Target, the response regulatory domain of Escherichia coli Fimbriae Z protein: SVIIMDTHPIIRMSIEVLLQKNSELQIVLKTDDYRITIDYLRTRPVDLIIMDIDLPGTDGFTFLKRIKQIQSTVKVLFLSSKSECFYAGRAIQAGANGFVSKCNDQNDIFHAVQMIL

Starting design, a 72-residue minibinder: PSLRAQKRIIDRSAKRFQRRIKKLKKQGLTKREISEEVWDDIRNTMLYFYKNRGVAAGQIFILSKRVQRAIP

The predicted pose of the binder on its target:
């Protein structure tokens, strides 16, 4: 099961399109509200959260820590408008399982998801 | 296709959507109405490029960002 967190509806839809190659991946929540995600995590297991690092209302790295405190087994893949080489190391050090830049035309989100799972 | 070819495909598609959105704005449609009007078109275009034309995920993201930005 997969949660997608991004503020922009068309970007959330693009992630869905890119994940359709793997029918085992079920998207169970699409939201931009971290509180909805927290409530979901408290009651239901989740395999992967794909999230924008720049969510409104919270710092992505702080939210990552919160997510892992609730379900230590959940995997987190950050998506960012920023360069991968600048932020990827910080994301992994903070506990993320992967990082994909929205601007890097060599990245494949589907491949990154497969590497994490 | 080569990365250069993919960028060209994406640029042409983004401009098509931008023109369509501009036309819809002139007709008086709201942000929500424009999003609804183009939703299936952009979804099917991204699916076609990704599944049928082998366009890389990064280029699909670029297209989605350009279209989202065009909708006020």
């Amino acid at each position: 099961s997969v949660i997608i967190m991004d503020t922009h509806p068309i970007i959330r839809m693009s992630i869905e399109v890119l994940l359709q190659k793997n029918s085992e991946l079920q998207i169970v929540l699409k939201t931009d509200d971290y509180r909805i995600t927290i409530d979901y995590l408290r009651t239901r297991p989740v395999d992967l959260i794909i999230m924008d690092i720049d969510l409104p209302g919270t710092d992505g790295f702080t939210f990552l820590k919160r997510i892992k405190q609730i379900q230590s087994t959940v995997k987190v893949l950050f998506l960012s408008s920023k360069s991968e080489c600048f932020y990827a190391g910080r994301a992994i050090q903070a506990g993320a399982n992967g990082f994909v830049s929205k601007c890097n035309d060599q990245n494949d989100i589907f491949h990154a998801v497969q590497m994490i799972l | 296709p080569s990365l250069r070819a993919q960028k060209r495909i994406i640029d042409r598609s983004a401009k098509r959507f931008q023109r369509r959105i501009k036309k819809l704005k002139k007709q008086g449609l709201t942000k929500r109405e424009i999003s609804e009007e183009v939703w299936d078109d952009i979804r099917n275009t991204m699916l076609y490029f990704y599944k049928n034309r082998g366009v890389a995920a990064g280029q699909i993201f670029i297209l989605s960002k350009r279209v989202q930005r065009a909708i006020p």

The site has two parts. One is a largely hydrophobic helical surface formed by target P9, I10, I11, M13, S14, I15, V17 and L18, with H8 at one end, Q20 and K21 at the other, and the strand residue L79 nearby. The other is a more polar target loop that includes K102, C103, D105, N107 and D108. In the starting design, binder helix 2 lies along the helical surface, while helix 3 touches both that surface and the loop.

All structures and binding effects described here are computed predictions, not measurements. Each step mutates the running best, initially the starting design, and is compared with it.

## Step 1: M46V, Y50I, Q68Y

In binder helix 2, M46 rests on target M13, S14 and V17, and Y50 on target L18 and K21. In helix 3, Q68 touches target H8 and I10 and hydrogen bonds to the I10 backbone. Mutating them to valine, isoleucine and tyrosine gives a poorer predicted binder, and the starting design stays.

The variant cannot be placed reliably on the target. Shorter, β-branched side chains may cover the hydrophobic surface less well, and tyrosine may not reproduce the glutamine's hydrogen bond, but these effects cannot be separated.

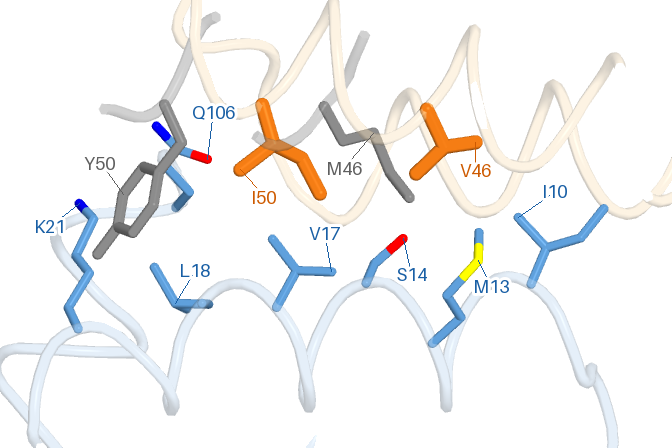
Binder Y50I and M46V near target M13, V17, L18 and K21, with old side chains in gray, new ones in orange and target residues in blue. Dashes in these pictures mark polar contacts in a single prediction; only those that persist from model to model count as bonds in the text.

## Step 2: F61Y

F61, on binder helix 3, sits among target I15, L18, L79 and I109, and F61Y adds a hydroxyl to its ring. The result is a poorer predicted binder and is not kept.

No dependable bound structure emerges. Because the ring's target neighbors are all aliphatic, the hydroxyl probably crowds them or is buried without a hydrogen-bond partner.

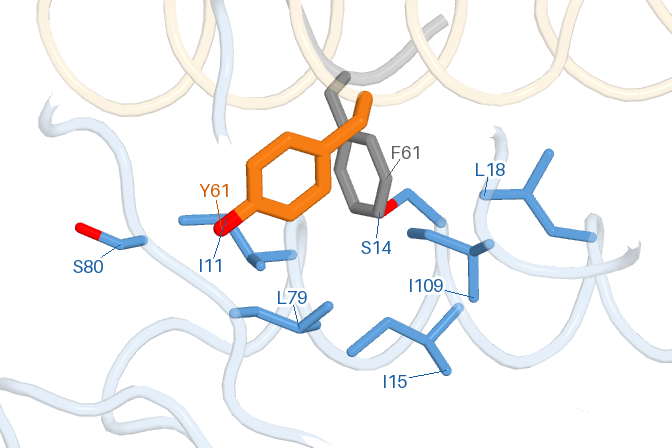
Binder F61Y among target I15, L18, L79 and I109.

## Step 3: I42L, Y50P, S64A

This step mutates binder I42, which touches target M13, binder Y50, which lies against target L18 and K21, and binder S64, which meets target I10. Together the mutations make a poorer predicted binder, so the running best is unchanged.

The new contacts are uncertain. Proline is a plausible cause, since it lacks the backbone NH that helix 2 needs and also removes a broad aromatic contact.

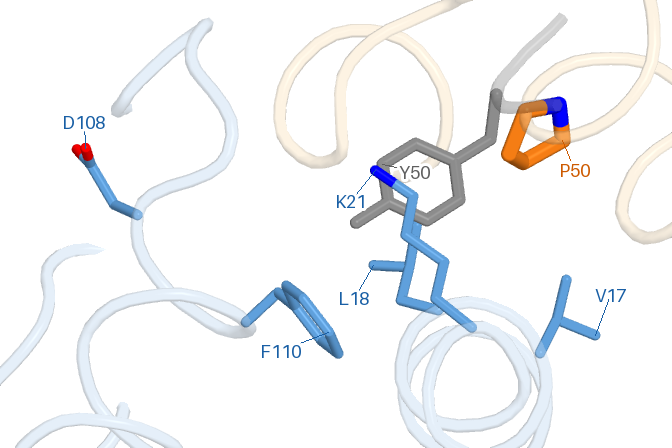
Binder Y50P beside target V17, L18 and K21.

## Step 4: S64A

Here S64A is made alone, removing a hydroxyl from binder helix 3 where it touches target I10. The variant is a better predicted binder and becomes the running best.

A64 still touches target I10, and binder F61 gains a contact with target K102. Alanine favors a helix more than serine does and probably suits the nonpolar neighbor better. This suggests that the loss in step 3 comes from its other mutations.

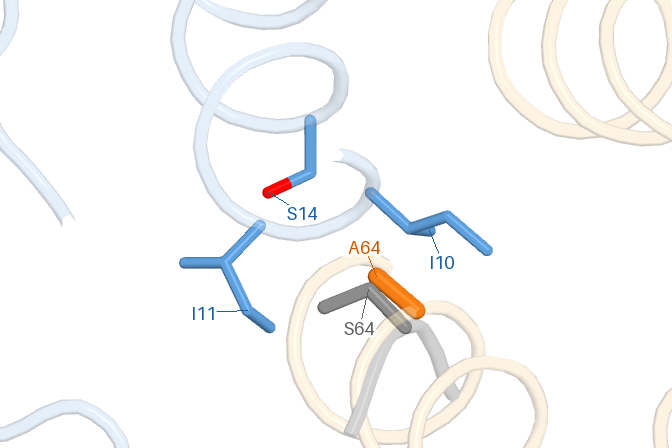
Binder S64A next to target I10, I11 and S14.

## Step 5: R43F, K51D, F61P

On binder helix 2, R43 contacts target M13 and K51 contacts target Q20. On helix 3, F61 lies against target I15, L18, K102 and I109. With phenylalanine, aspartate and proline in their places, the design is a far poorer predicted binder and is dropped.

Its position on the target is unresolved. F61P likely both empties a hydrophobic recess and distorts helix 3, though the other two mutations may contribute.

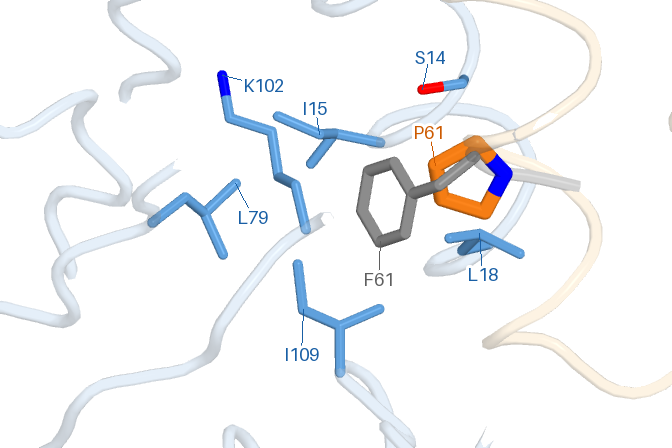
Binder F61P, with the variant laid onto the earlier design's pose, near target I15, L18, K102 and I109.

## Step 6: R43M, G58H, Q68D

Before these mutations, binder R43 leans on target M13, and binder G58 just grazes target N104, D105 and N107. Binder Q68 meets target H8 and I10, with a hydrogen bond to the I10 backbone. A far poorer predicted binder results, and none of the three is carried forward.

There is no trustworthy complex to inspect. Histidine may be too bulky where glycine approaches the target loop, and aspartate is shorter than glutamine and cannot donate a side-chain hydrogen bond.

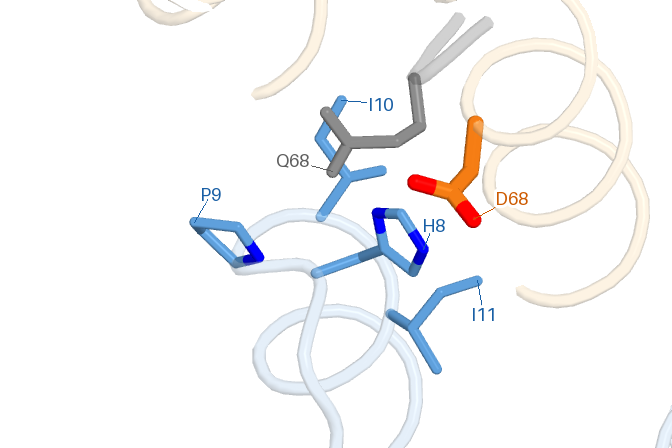
Binder Q68D near target H8, P9, I10 and I11.

## Step 7: W39I, I60Y

W39I shrinks the helix 2 residue that covers target P9 and M13, while I60Y enlarges the helix 3 residue that meets target L18. This pair yields a far poorer predicted binder, leaving the running best as it is.

The variant has no clear binding arrangement. Lost coverage at binder position 39 and crowding at position 60 are both reasonable explanations.

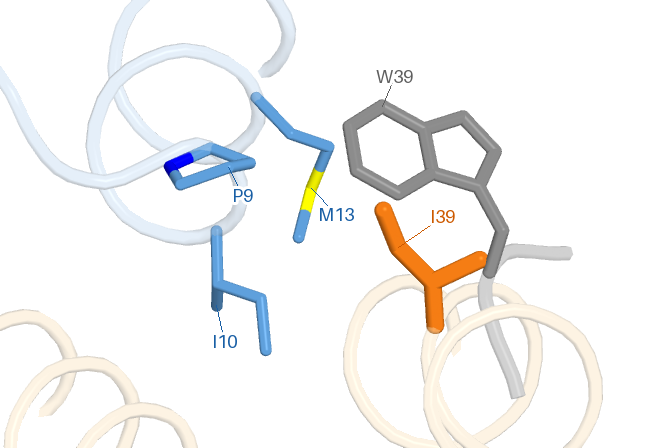
Binder W39I beside target P9, I10 and M13.

## Step 8: F61M, K65M

Two residues of binder helix 3 become methionine. F61 contacts target I15, L18, K102 and I109, whereas K65 only brushes target I11, S81 and C103. The double mutant is a far better predicted binder, and both mutations join S64A in the running best.

Both methionines lie against target I11 and K102. Binder A57 gains a contact with target D108, binder I62 gains one with target C103, and binder G58 forms a backbone-to-backbone hydrogen bond with target N107. Binder A64 loses its contact with target I10. Flexible, nonpolar side chains may let helix 3 settle closer to the loop, and K65M also removes a positive charge near target K102. Neither mutation is tested alone, so the credit belongs to the pair.

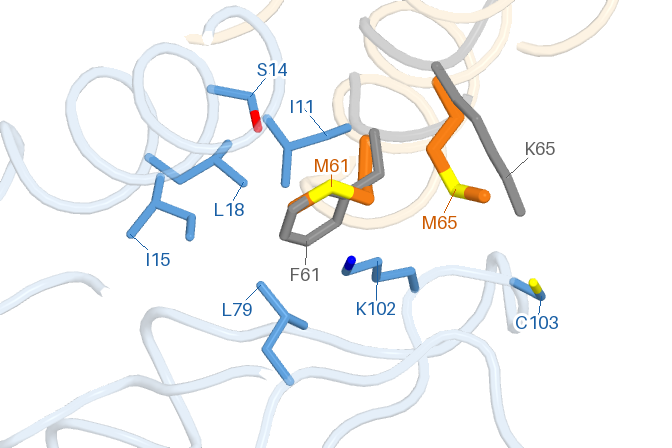
Binder F61M and K65M with target I11, I15, L18, K102 and C103.

## Step 9: D40E, G58S, Q68D

Binder D40, in helix 2, has no lasting contact with the target. Binder G58 bonds to the backbone of target N107, and binder Q68 touches target H8 and I10 and bonds to the I10 backbone. Changing them to glutamate, serine and aspartate produces a poorer predicted binder, which is set aside.

S58 now touches target D105 and bonds to its backbone instead. D68 hydrogen bonds to target H8 but no longer reaches I10. The contacts of binder A57 with target D108 and binder I62 with target C103 also disappear, so the new hydrogen bonds seem to come at the cost of the earlier fit.

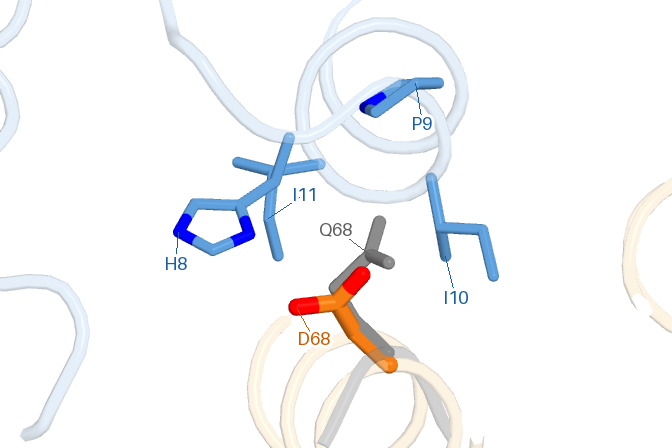
Binder Q68D alongside target H8, P9, I10 and I11.

## Step 10: A57T, M61S

Both mutations put hydroxyl groups on binder helix 3, where A57 touches target L18 and D108 and M61 touches target I11 and K102. Compared with the running best, this is a far poorer predicted binder, and it is not adopted.

The bound arrangement is too uncertain to give contacts. Serine is probably too small and polar to replace methionine, and branched threonine may fit badly where alanine sits.

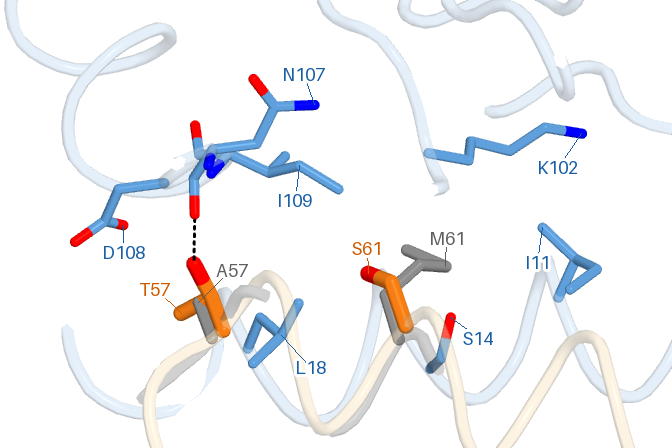
Binder A57T and M61S near target I11, L18, K102 and D108.

## Step 11: I71V

I71 lies in a loop at the binder's C-terminal end and makes only glancing contact with target I10. Trimming it to valine gives an essentially equivalent predicted binder, and I71 stays.

V71 has no persistent target contact. The position appears too peripheral for one carbon to matter.

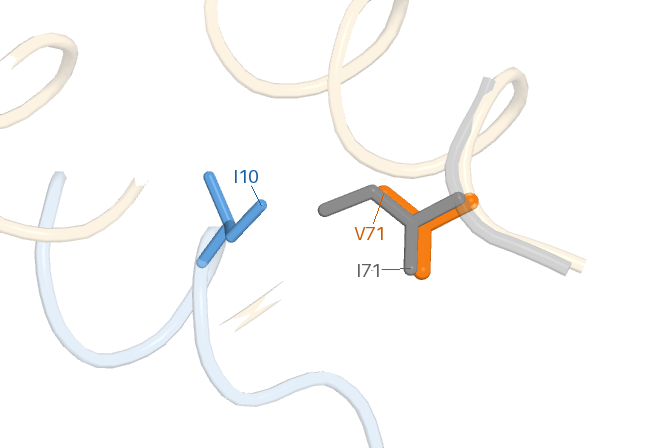
Binder I71V near target I10.

## Step 12: W39L

W39L replaces the large ring on binder helix 2 that spans target P9, I10 and M13. The variant is neither a better nor a poorer predicted binder to any clear degree, so the running best keeps W39.

L39 touches only target M13. Binder I42 loses target M13 and binder M61 loses target I11, while binder I62 gains target D105. The full tryptophan ring seems dispensable, which points toward I60Y in step 7, although leucine and isoleucine need not behave alike in a helix.

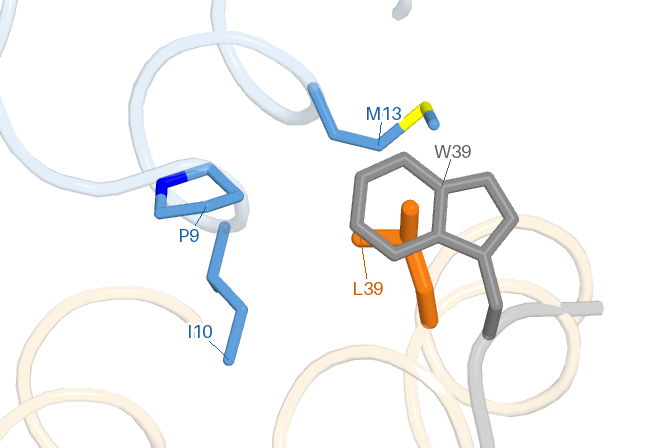
Binder W39L with target P9, I10 and M13.

## Step 13: R43Y, A57W, Q59H

Aromatic side chains replace binder R43, which touches target M13, binder A57, which touches target L18 and D108, and binder Q59, which hydrogen bonds to target D105. The outcome is a far poorer predicted binder, and it is discarded.

Y43 lies on target M13 and V17 and bonds to Q20. W57 contacts target S14, I15, L18 and I109 and bonds to the S14 backbone. H59 touches target D105 without the hydrogen bond, and binder A64 regains target I10. However, binder Y50 loses a hydrogen bond to the target L18 backbone, binder I60 leaves L18, and binder I62 leaves target C103. The tryptophan may wedge its neighbors out of place, and the new contacts evidently do not make up for what is disturbed.

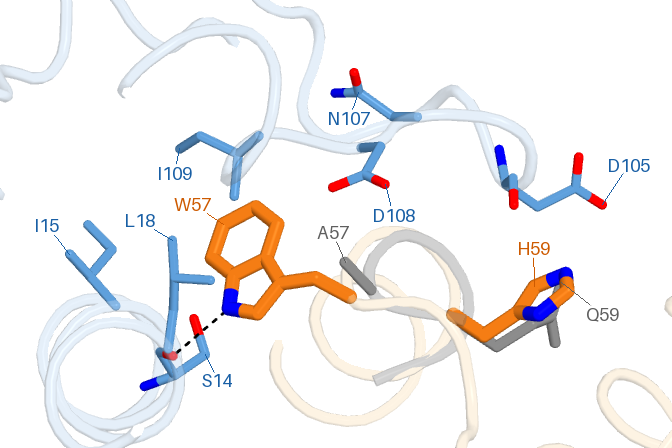
Binder A57W and Q59H among target S14, I15, L18, D105 and I109.

## Step 14: K51F

K51, on binder helix 2, scarcely reaches target Q20. Phenylalanine here makes a better predicted binder, and K51F is carried forward.

F51 rests against target Q20 and K21. Both have polar tips on nonpolar stems, which the ring can probably cover, extending the interface at its edge. Removing a positive charge beside target K21 may also help.

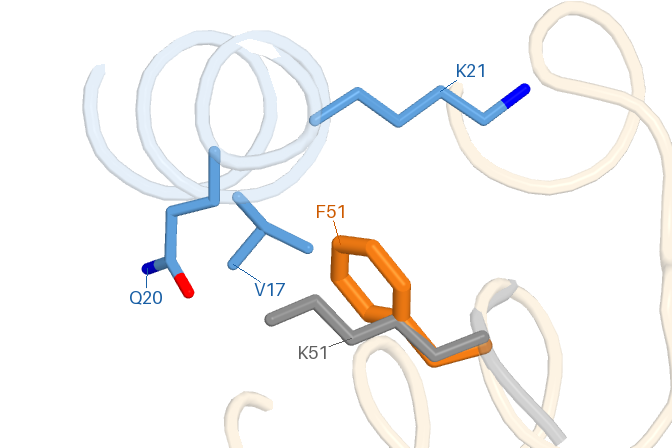
Binder K51F beside target V17, Q20 and K21.

## Step 15: W39Y, I42L, I62K

In binder helix 2, W39 covers target P9, I10 and M13, and I42 touches M13. In helix 3, I62 meets target C103 and D105. Tyrosine, leucine and lysine at these positions give a better predicted binder, which becomes the running best.

Y39 keeps target P9 and M13, L42 reaches target I10 as well as M13, and K62 forms a salt bridge with target D105. Binder Q68 gains a hydrogen bond to target H8. Meanwhile, binder K7 loses its own salt bridge to D105, and binder M61 and M65 lose target I11. The new charge pair and leucine's good fit in a helix are both plausible benefits, but no single mutation can be credited.

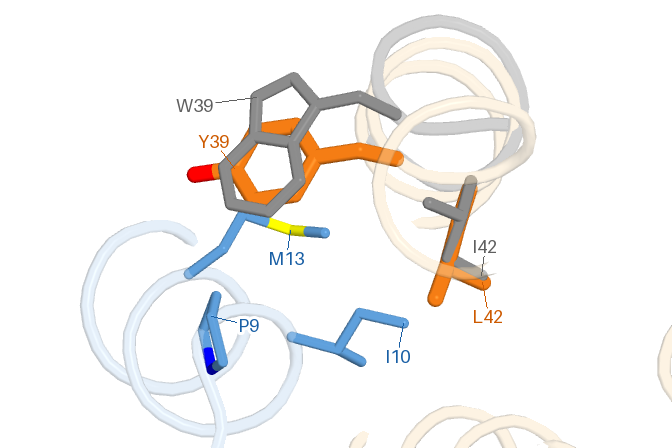
Binder W39Y and I42L against target P9, I10 and M13.

## Step 16: F51L, G58S, I71T

These mutations affect binder F51, which lies on target Q20 and K21, binder G58, which bonds to the target N107 backbone, and binder I71, which skims target I10. The combination is a poorer predicted binder and is not retained.

L51 keeps only target K21, T71 makes no stable contact, and S58 again bonds to the backbone of target D105 instead of N107. Binder K7 recovers its salt bridge to D105, binder Q68 gains target I10, and binder Y39 loses target P9. The same hydrogen-bond switch accompanies the loss in step 9, which casts suspicion on G58S, though reduced coverage at position 51 could also matter.

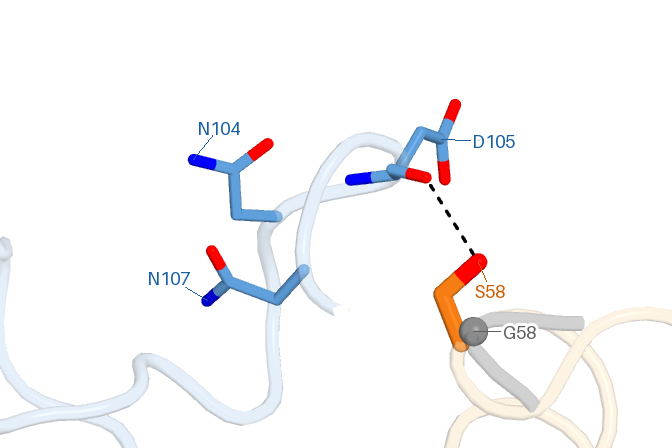
Binder G58S next to target N104, D105 and N107.

## Step 17: I60W

I60W puts a much larger side chain where binder helix 3 touches target L18. This single mutation makes a far poorer predicted binder, so I60 remains.

No convincing placement on the target is found. The space beside target L18 is probably too tight for a large ring, which would also fit the result with I60Y in step 7.

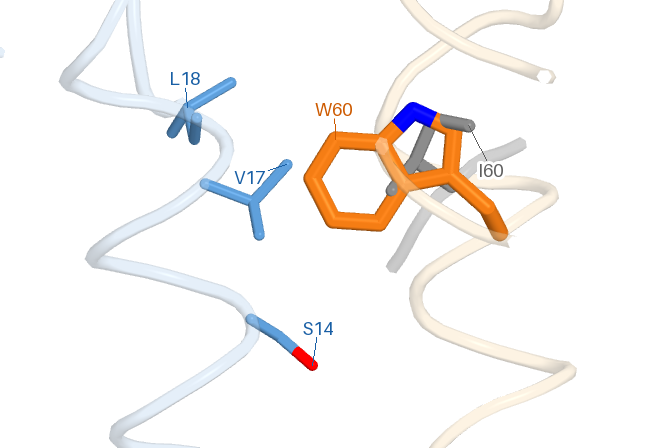
Binder I60W near target S14, V17 and L18.

## Step 18: L47R

L47, on binder helix 2, contacts target V17. With arginine there, the design is a comparable predicted binder, and the running best keeps leucine.

R47 still touches target V17 and adds a hydrogen bond to target Q20. Its aliphatic stem likely stands in for leucine, while the added bond may gain little in competition with water.

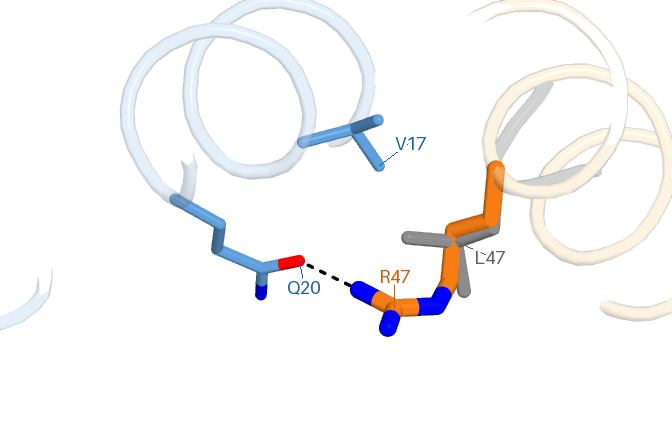
Binder L47R with target V17 and Q20.

## The overall best and what the target favors

The overall best is the design from step 15: PSLRAQKRIIDRSAKRFQRRIKKLKKQGLTKREISEEVYDDLRNTMLYFYFNRGVAAGQIMKLAMRVQRAIP

It carries W39Y, I42L, K51F, F61M, I62K, S64A and K65M. It is a far better predicted binder than the starting design, and its interface is modelled with confidence.

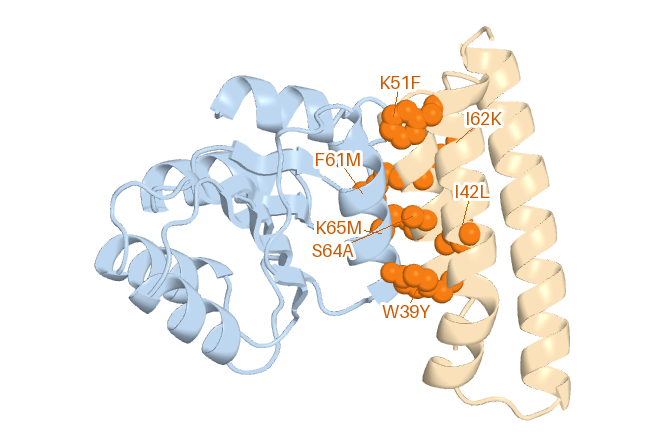
The whole final complex, with the target in pale blue, the binder in pale orange and side chains that differ from the start as orange spheres.

On binder helix 2, the predictions favor a mostly nonpolar face along the target helix. Y39 and L42 cover the area around target P9, I10 and M13, binder R43, M46 and L47 span target M13 to V17, and the rings of binder Y50 and F51 cover target L18, Q20 and K21. There is some latitude here, since position 39 accepts leucine and position 47 accepts arginine.

On helix 3, they favor methionines at 61 and 65 together against target K102, alanine at 64, and a moderately sized aliphatic residue at 60 against target L18. Evidence from combined mutations also supports keeping A57 and G58 small beside the target loop, Q59 and K62 as polar partners for target D105, and Q68 next to target H8.

The clearest things to avoid are tryptophan at binder position 60 and tyrosine at 61, each of which lowers predicted binding on its own. Prolines in the interface helices, larger residues at 57 or 58, serine at 61 and aspartate at 68 appear only in poorer predicted binders, though always alongside other mutations.